Client: The target is DsbE, a bacterial thiol:disulfide interchange protein. The site, approached here by a nanobody, spans a short helix and nearby strands and loops.

The target sequence: MLTQGKPVLLSVWATWCPACRAEHQYLNRLAAQGIRIVGLNYKDDRAKAIAWLRELGNPYALSLSDGDGMLGLDLGVYGAPETFLIDGKGIIRYRHAGDLNDRVWESEIRPLWDKYSKEAGQ

The starting nanobody: EVQLVESGGGLVQPGGSLTLSCAASGFTVSDRFMAWYRQAPGKKRELVAGINRAGDTGYMDSVKGRFTISRDNAKNSVYLQMNSLRAEDTAVYYCAANIPYRVFSFYWGQGTLVTVSS

Structure prediction before any mutation:
Amino acid sequence: MLTQGKPVLLSVWATWCPACRAEHQYLNRLAAQGIRIVGLNYKDDRAKAIAWLRELGNPYALSLSDGDGMLGLDLGVYGAPETFLIDGKGIIRYRHAGDLNDRVWESEIRPLWDKYSKEAGQ
Amino acid sequence: EVQLVESGGGLVQPGGSLTLSCAASGFTVSDRFMAWYRQAPGKKRELVAGINRAGDTGYMDSVKGRFTISRDNAKNSVYLQMNSLRAEDTAVYYCAANIPYRVFSFYWGQGTLVTVSS
């Protein structure tokens, strides 16, 4: 499973997405702080995605290729970026459409992240 | 209790057609992401086609233009029309419904075997 019993952020992204480029360094910062991020590379070219991560840094603990958009279809995703908070049981607890930044993280996601991190340790 | 019952599998020659049916109970098909997966012997189960709550459809590249997913809300059923079948389409086909609020988690049917052979 994506979570391995702990919360993760599922980050929907693509190299054709300007807002994804804008948030990328913020994702690198969160990953450096120990936040586990799983990338869903949405309707994108695999070689371009690899080059992107090589150039800009790779914040993702795991990258899922969604070239056909089938995983996005399941999630109700039609574009990028989007961020999902998934708890250790695999339940989606929060969904943010748009780029992730300090305001969204600190006010909307971090409280839930902290809550579900504690529940996973119990 | 959630149940998914597939039917319509069988033996068909290359170039032929089959319609798979999935009758659902315990939930309403229009409230879920519904999908067809398949598993060939010795291979991992793979997502073939899906239809979301809004009615948008998606297909794996190798079946685009040949397979069509649809649903009939009155019969609480989902279908997979398979045309121009090829030997590599041989697999057990499974109907799947997402588990609400759980990422990439599904209820599964028992499967129906499709064999494409001369």

How do they meet?

Consultant: The structures and outcomes here are all computed, so even plausible effects remain unmeasured. Numbering is sequential along each chain, with no antibody scheme. The binder's CDR3 pairs backbone to backbone with target Gly90 and Ile92. Binder Phe33, Leu47 and Phe104 lie against the helix, and CDR2 meets target Tyr78.

Client: The first step takes binder phenylalanine 33 to lysine. This CDR1 ring rests on target Leu73 and Asp74. What happens?

Consultant: The variant ranks far worse, and no reliable bound arrangement emerges. Lysine could in principle pair with the aspartate, but that apparently cannot replace the ring's broad nonpolar surface.

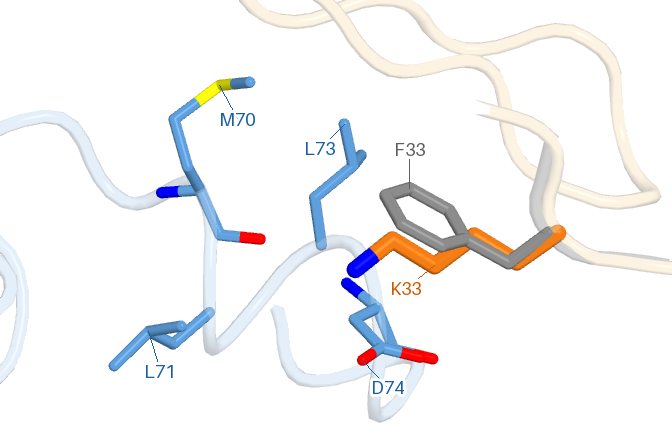
Phenylalanine 33 to lysine, overlaid on the earlier pose, with the old side chain gray, the new one orange, and target Met70, Leu71, Leu73 and Asp74 blue. In every panel, a dashed line is a polar contact in that particular model; only those that persist from model to model count as bonds in the text.

Client: What about aspartate 56 to arginine, in CDR2? The aspartate touches target Tyr78 and hydrogen-bonds to it.

Consultant: This is a better predicted binder and becomes the working design. Arg56 still lies against the tyrosine, without the hydrogen bond. Its flat, positively charged end may suit an aromatic neighbor better than a carboxylate does.

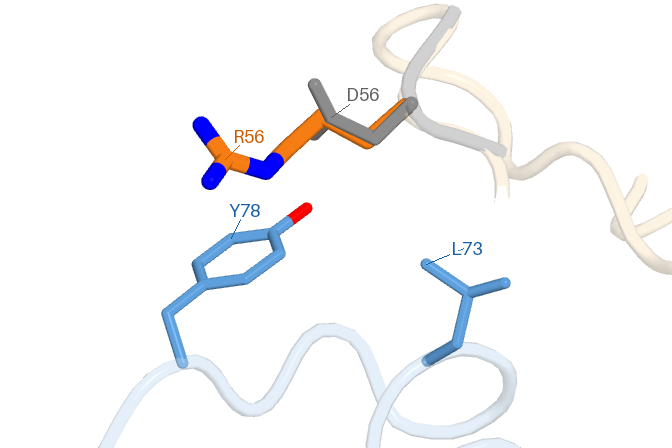
Aspartate 56 to arginine, with target Leu73 and Tyr78.

Client: In CDR3, Asn98 only grazes target Asp74. How does asparagine 98 to arginine fare?

Consultant: It ranks about the same, so Asn98 stays. The arginine forms a salt bridge with target Asp74. Meanwhile, binder Asn52 trades its packing against target Leu73 for a hydrogen bond to that residue's backbone, and binder Arg102 loses contact with target Ile91. The gains and losses may cancel.

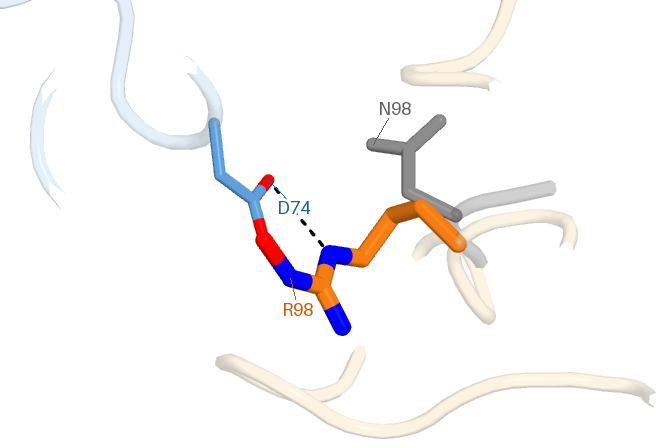
Asparagine 98 to arginine, with target Asp74.

Client: And arginine 53 to threonine? This CDR2 residue has no lasting contact with the target.

Consultant: The substitution is predicted to be helpful and joins Arg56 in the working design. Thr53 has no steady partner either, so the contacts do not explain the gain.

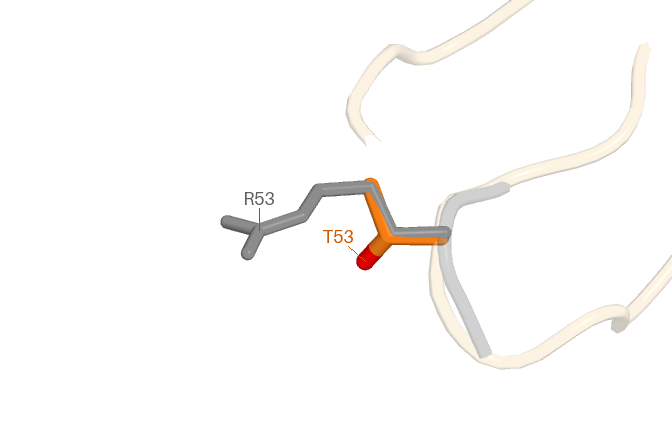
Arginine 53 to threonine, with no target residue near enough to draw.

Client: Next is phenylalanine 104 to isoleucine. That CDR3 ring sits among target Leu10, Leu71, Asp74 and Leu75.

Consultant: It underperforms badly in silico, and the binder's placement becomes uncertain. Isoleucine is hydrophobic too, but being shorter and branched, it probably cannot fill this leucine-lined space.

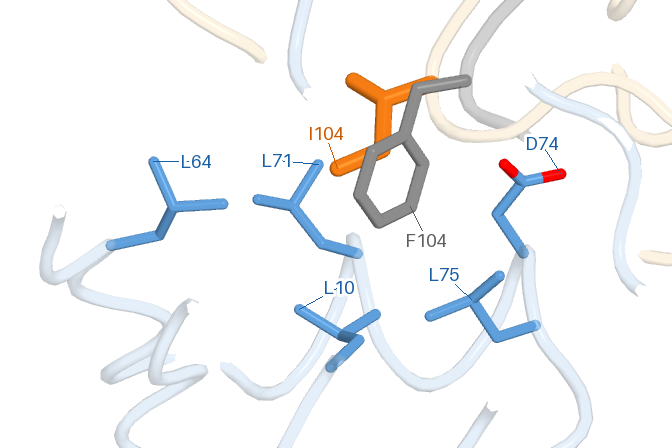
Phenylalanine 104 to isoleucine, among target Leu10, Leu64, Leu71, Asp74 and Leu75.

Client: What does binder phenylalanine 33 to asparagine do, where the ring covers target Leu73 and Asp74?

Consultant: It gives a much poorer predicted binder, with no dependable picture of the complex. A small polar amide is probably inadequate cover for the leucine.

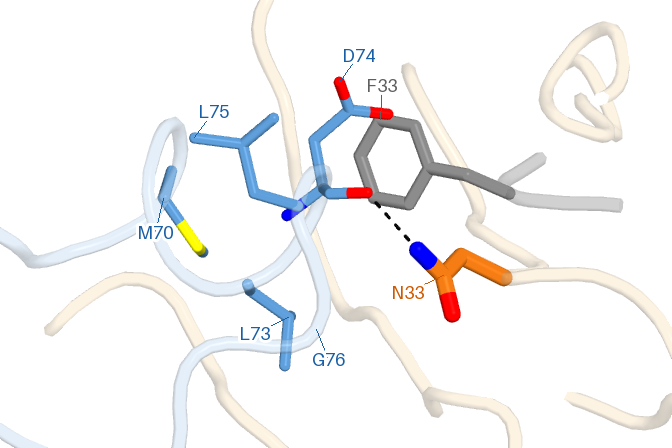
Phenylalanine 33 to asparagine, near target Met70, Leu73, Asp74, Leu75 and Gly76.

Client: Binder Arg56 leans on target Tyr78. How about arginine 56 to tyrosine?

Consultant: That ranks worse, so arginine remains. The new ring also touches target Tyr78, which suggests that contact alone is not the whole story and that arginine's charge or flexibility contributes.

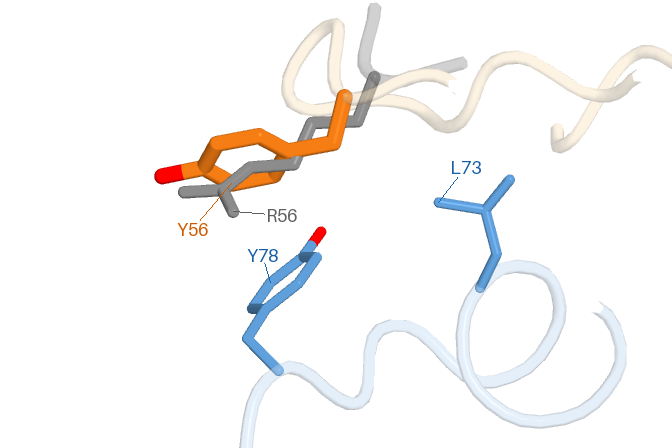
Arginine 56 to tyrosine, beside target Leu73 and Tyr78.

Client: Nearby in CDR2, Ala54 just brushes target Tyr78. What comes of alanine 54 to valine?

Consultant: It is predicted to be harmful. Valine still only skims the tyrosine, so its branched bulk adds no real contact and may be awkward for the loop.

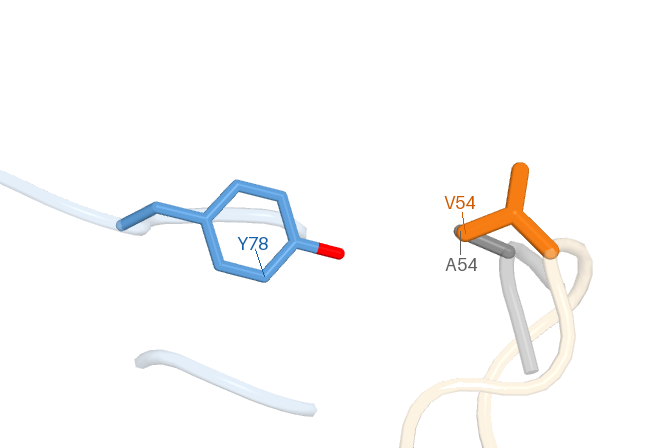
Alanine 54 to valine, with target Tyr78.

Client: And alanine 54 to phenylalanine, from that same light contact with target Tyr78?

Consultant: This variant ranks far worse than the working design and cannot be placed on the target with confidence. Two aromatic rings can stack, but there may be no room for that here.

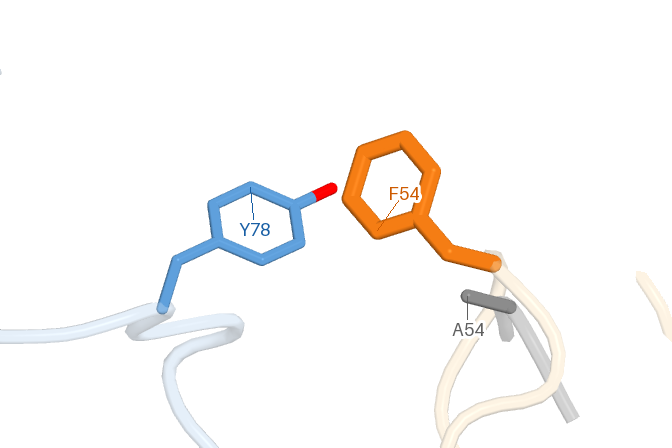
Alanine 54 to phenylalanine, with target Tyr78.

Client: What about alanine 54 to leucine, again replacing the methyl group at the edge of target Tyr78?

Consultant: It is a far poorer predicted binder, even though leucine does settle against the tyrosine. All three larger residues lose ground, so extra bulk probably strains the loop or its fit. Ala54 stays.

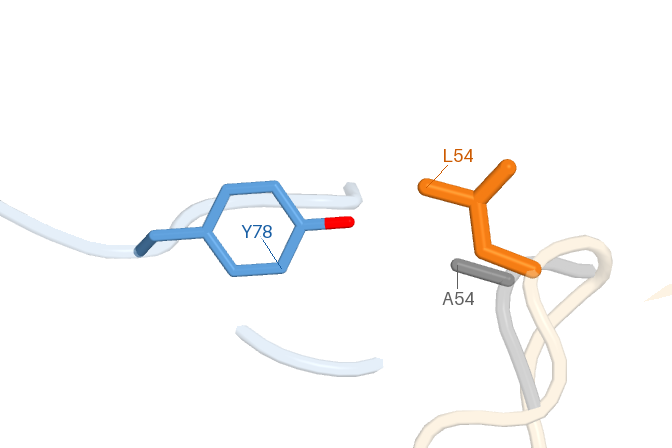
Alanine 54 to leucine, with target Tyr78.

Client: The next step is binder phenylalanine 33 to serine, at the contact with target Leu73 and Asp74.

Consultant: Serine is predicted to be very harmful, leaving the binding mode unresolved. Such a small side chain would presumably leave that face of the helix uncovered.

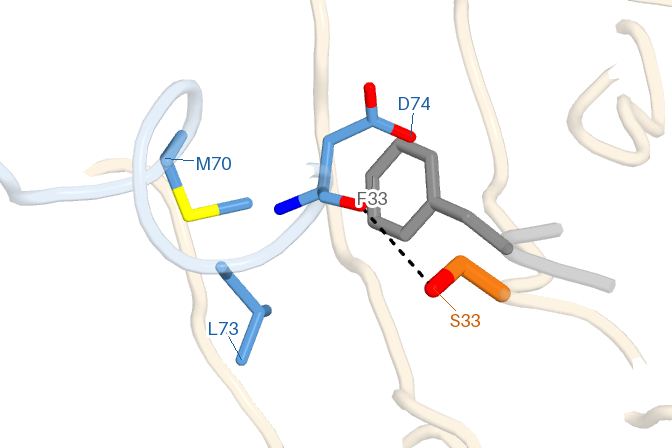
Phenylalanine 33 to serine, near target Met70, Leu73 and Asp74.

Client: How does binder phenylalanine 104 to histidine do? The phenylalanine touches target Leu10, Leu71, Asp74 and Leu75.

Consultant: It ranks far worse and yields no trustworthy pose. Histidine keeps a flat ring, but a smaller and more polar one. Taken with isoleucine, this suggests the position needs both the shape and the nonpolar character of phenylalanine.

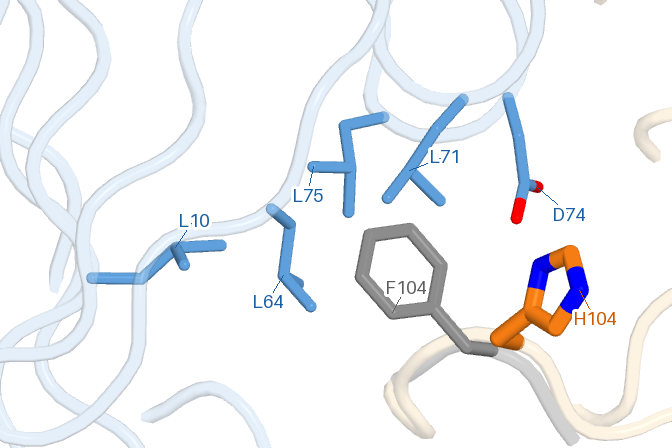
Phenylalanine 104 to histidine, among target Leu10, Leu64, Leu71, Asp74 and Leu75.

Client: In CDR2, Gly50 makes only faint contact with target Met70 and Leu73. What about glycine 50 to aspartate?

Consultant: In silico it underperforms by a wide margin, and its bound position is unclear. The substitution likely forces a charged group into tight, hydrophobic surroundings, where it would shed water without finding a partner.

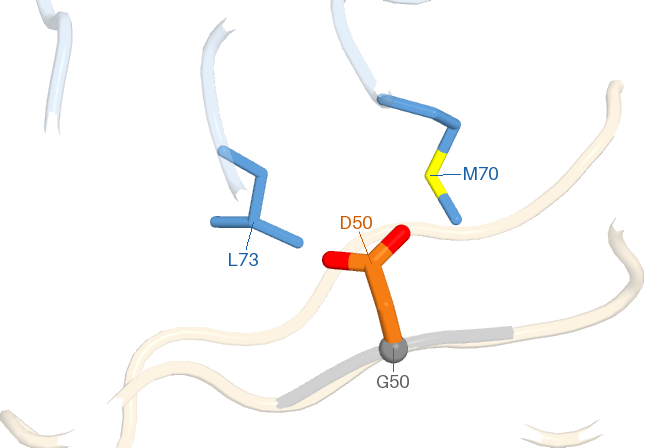
Glycine 50 to aspartate, overlaid on the earlier pose, with target Met70 and Leu73.

Client: And phenylalanine 106 to tyrosine? This CDR3 ring only just reaches target Asp74.

Consultant: It strongly outperforms the working design in silico and is carried forward with Thr53 and Arg56. Tyr106 rests against target Asp74 and hydrogen-bonds to it. The added hydroxyl is a good donor for a carboxylate, and probably secures the contact while preserving the ring's fit.

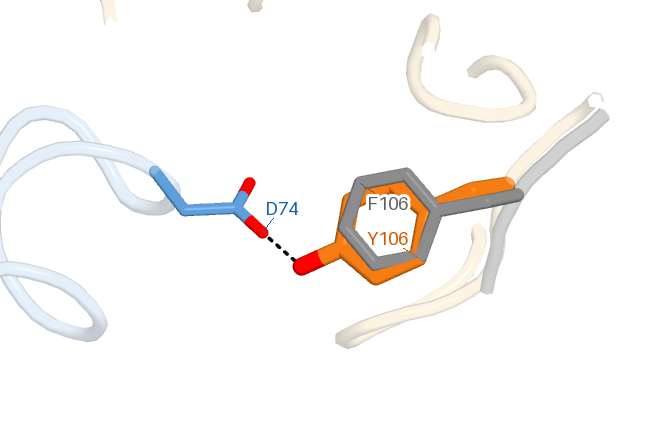
Phenylalanine 106 to tyrosine, with target Asp74.

Client: On that design, what does phenylalanine 33 to valine do at the binder's contact with target Leu73 and Asp74?

Consultant: The result is a much poorer predicted binder with no well-defined pose. Valine is nonpolar, so hydrophobicity alone seems insufficient. Like lysine, asparagine and serine, it lacks the broad aromatic face.

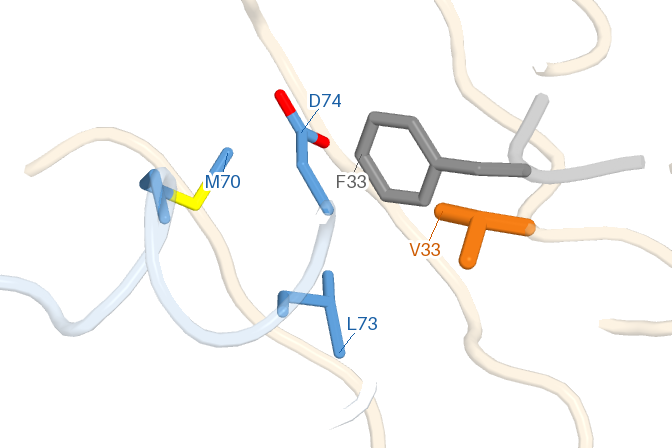
Phenylalanine 33 to valine, near target Met70, Leu73 and Asp74.

Client: What about binder arginine 56 to glutamate, where the arginine lies along target Tyr78?

Consultant: It ranks worse and is not kept. Glutamate touches the tyrosine and adds a hydrogen bond to it, while binder Asn52 loses its bond to the backbone of target Leu73. Both acids and tyrosine trail arginine here, which is consistent with a preference for positive charge.

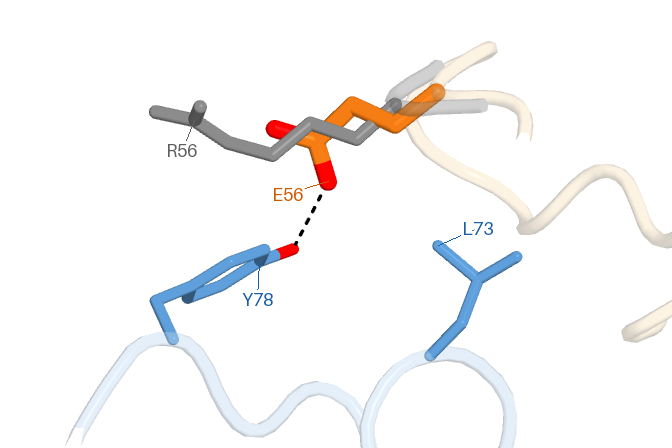
Arginine 56 to glutamate, beside target Leu73 and Tyr78.

Client: Which design ranks best overall?

Consultant: The one combining arginine 53 to threonine, aspartate 56 to arginine and phenylalanine 106 to tyrosine. It ranks far better than the start, and its interface is predicted with confidence.

Its sequence: EVQLVESGGGLVQPGGSLTLSCAASGFTVSDRFMAWYRQAPGKKRELVAGINTAGRTGYMDSVKGRFTISRDNAKNSVYLQMNSLRAEDTAVYYCAANIPYRVFSYYWGQGTLVTVSS

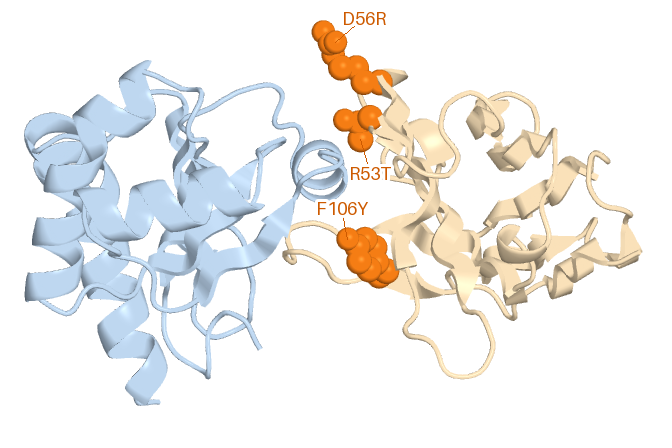
The whole final complex, with the target pale blue, the binder pale orange, and binder Thr53, Arg56 and Tyr106 as orange spheres.

Client: So what does this target want from a binder?

Consultant: The predictions favor phenylalanine at binder positions 33 and 104, one covering target Leu73 and Asp74, the other nestled among target Leu10, Leu71 and Leu75. They also favor tyrosine at 106, hydrogen-bonded to target Asp74, and arginine at 56, against target Tyr78. Threonine is preferred to arginine at 53, for unclear reasons.

The modelled interface also includes backbone bonds from binder Tyr101 and Val103 to target Ile92 and Gly90, binder Leu47 against target Met70, and binder Asn52 linking target Leu73 and Tyr78, though no step substitutes those residues.

The predictions argue against smaller or more polar replacements for the two phenylalanines, added bulk at binder position 54, aspartate at 50, and an acid or tyrosine at 56. An extra hydrogen bond or salt bridge does not by itself make a better predicted binder, so weigh each against the contacts it disturbs.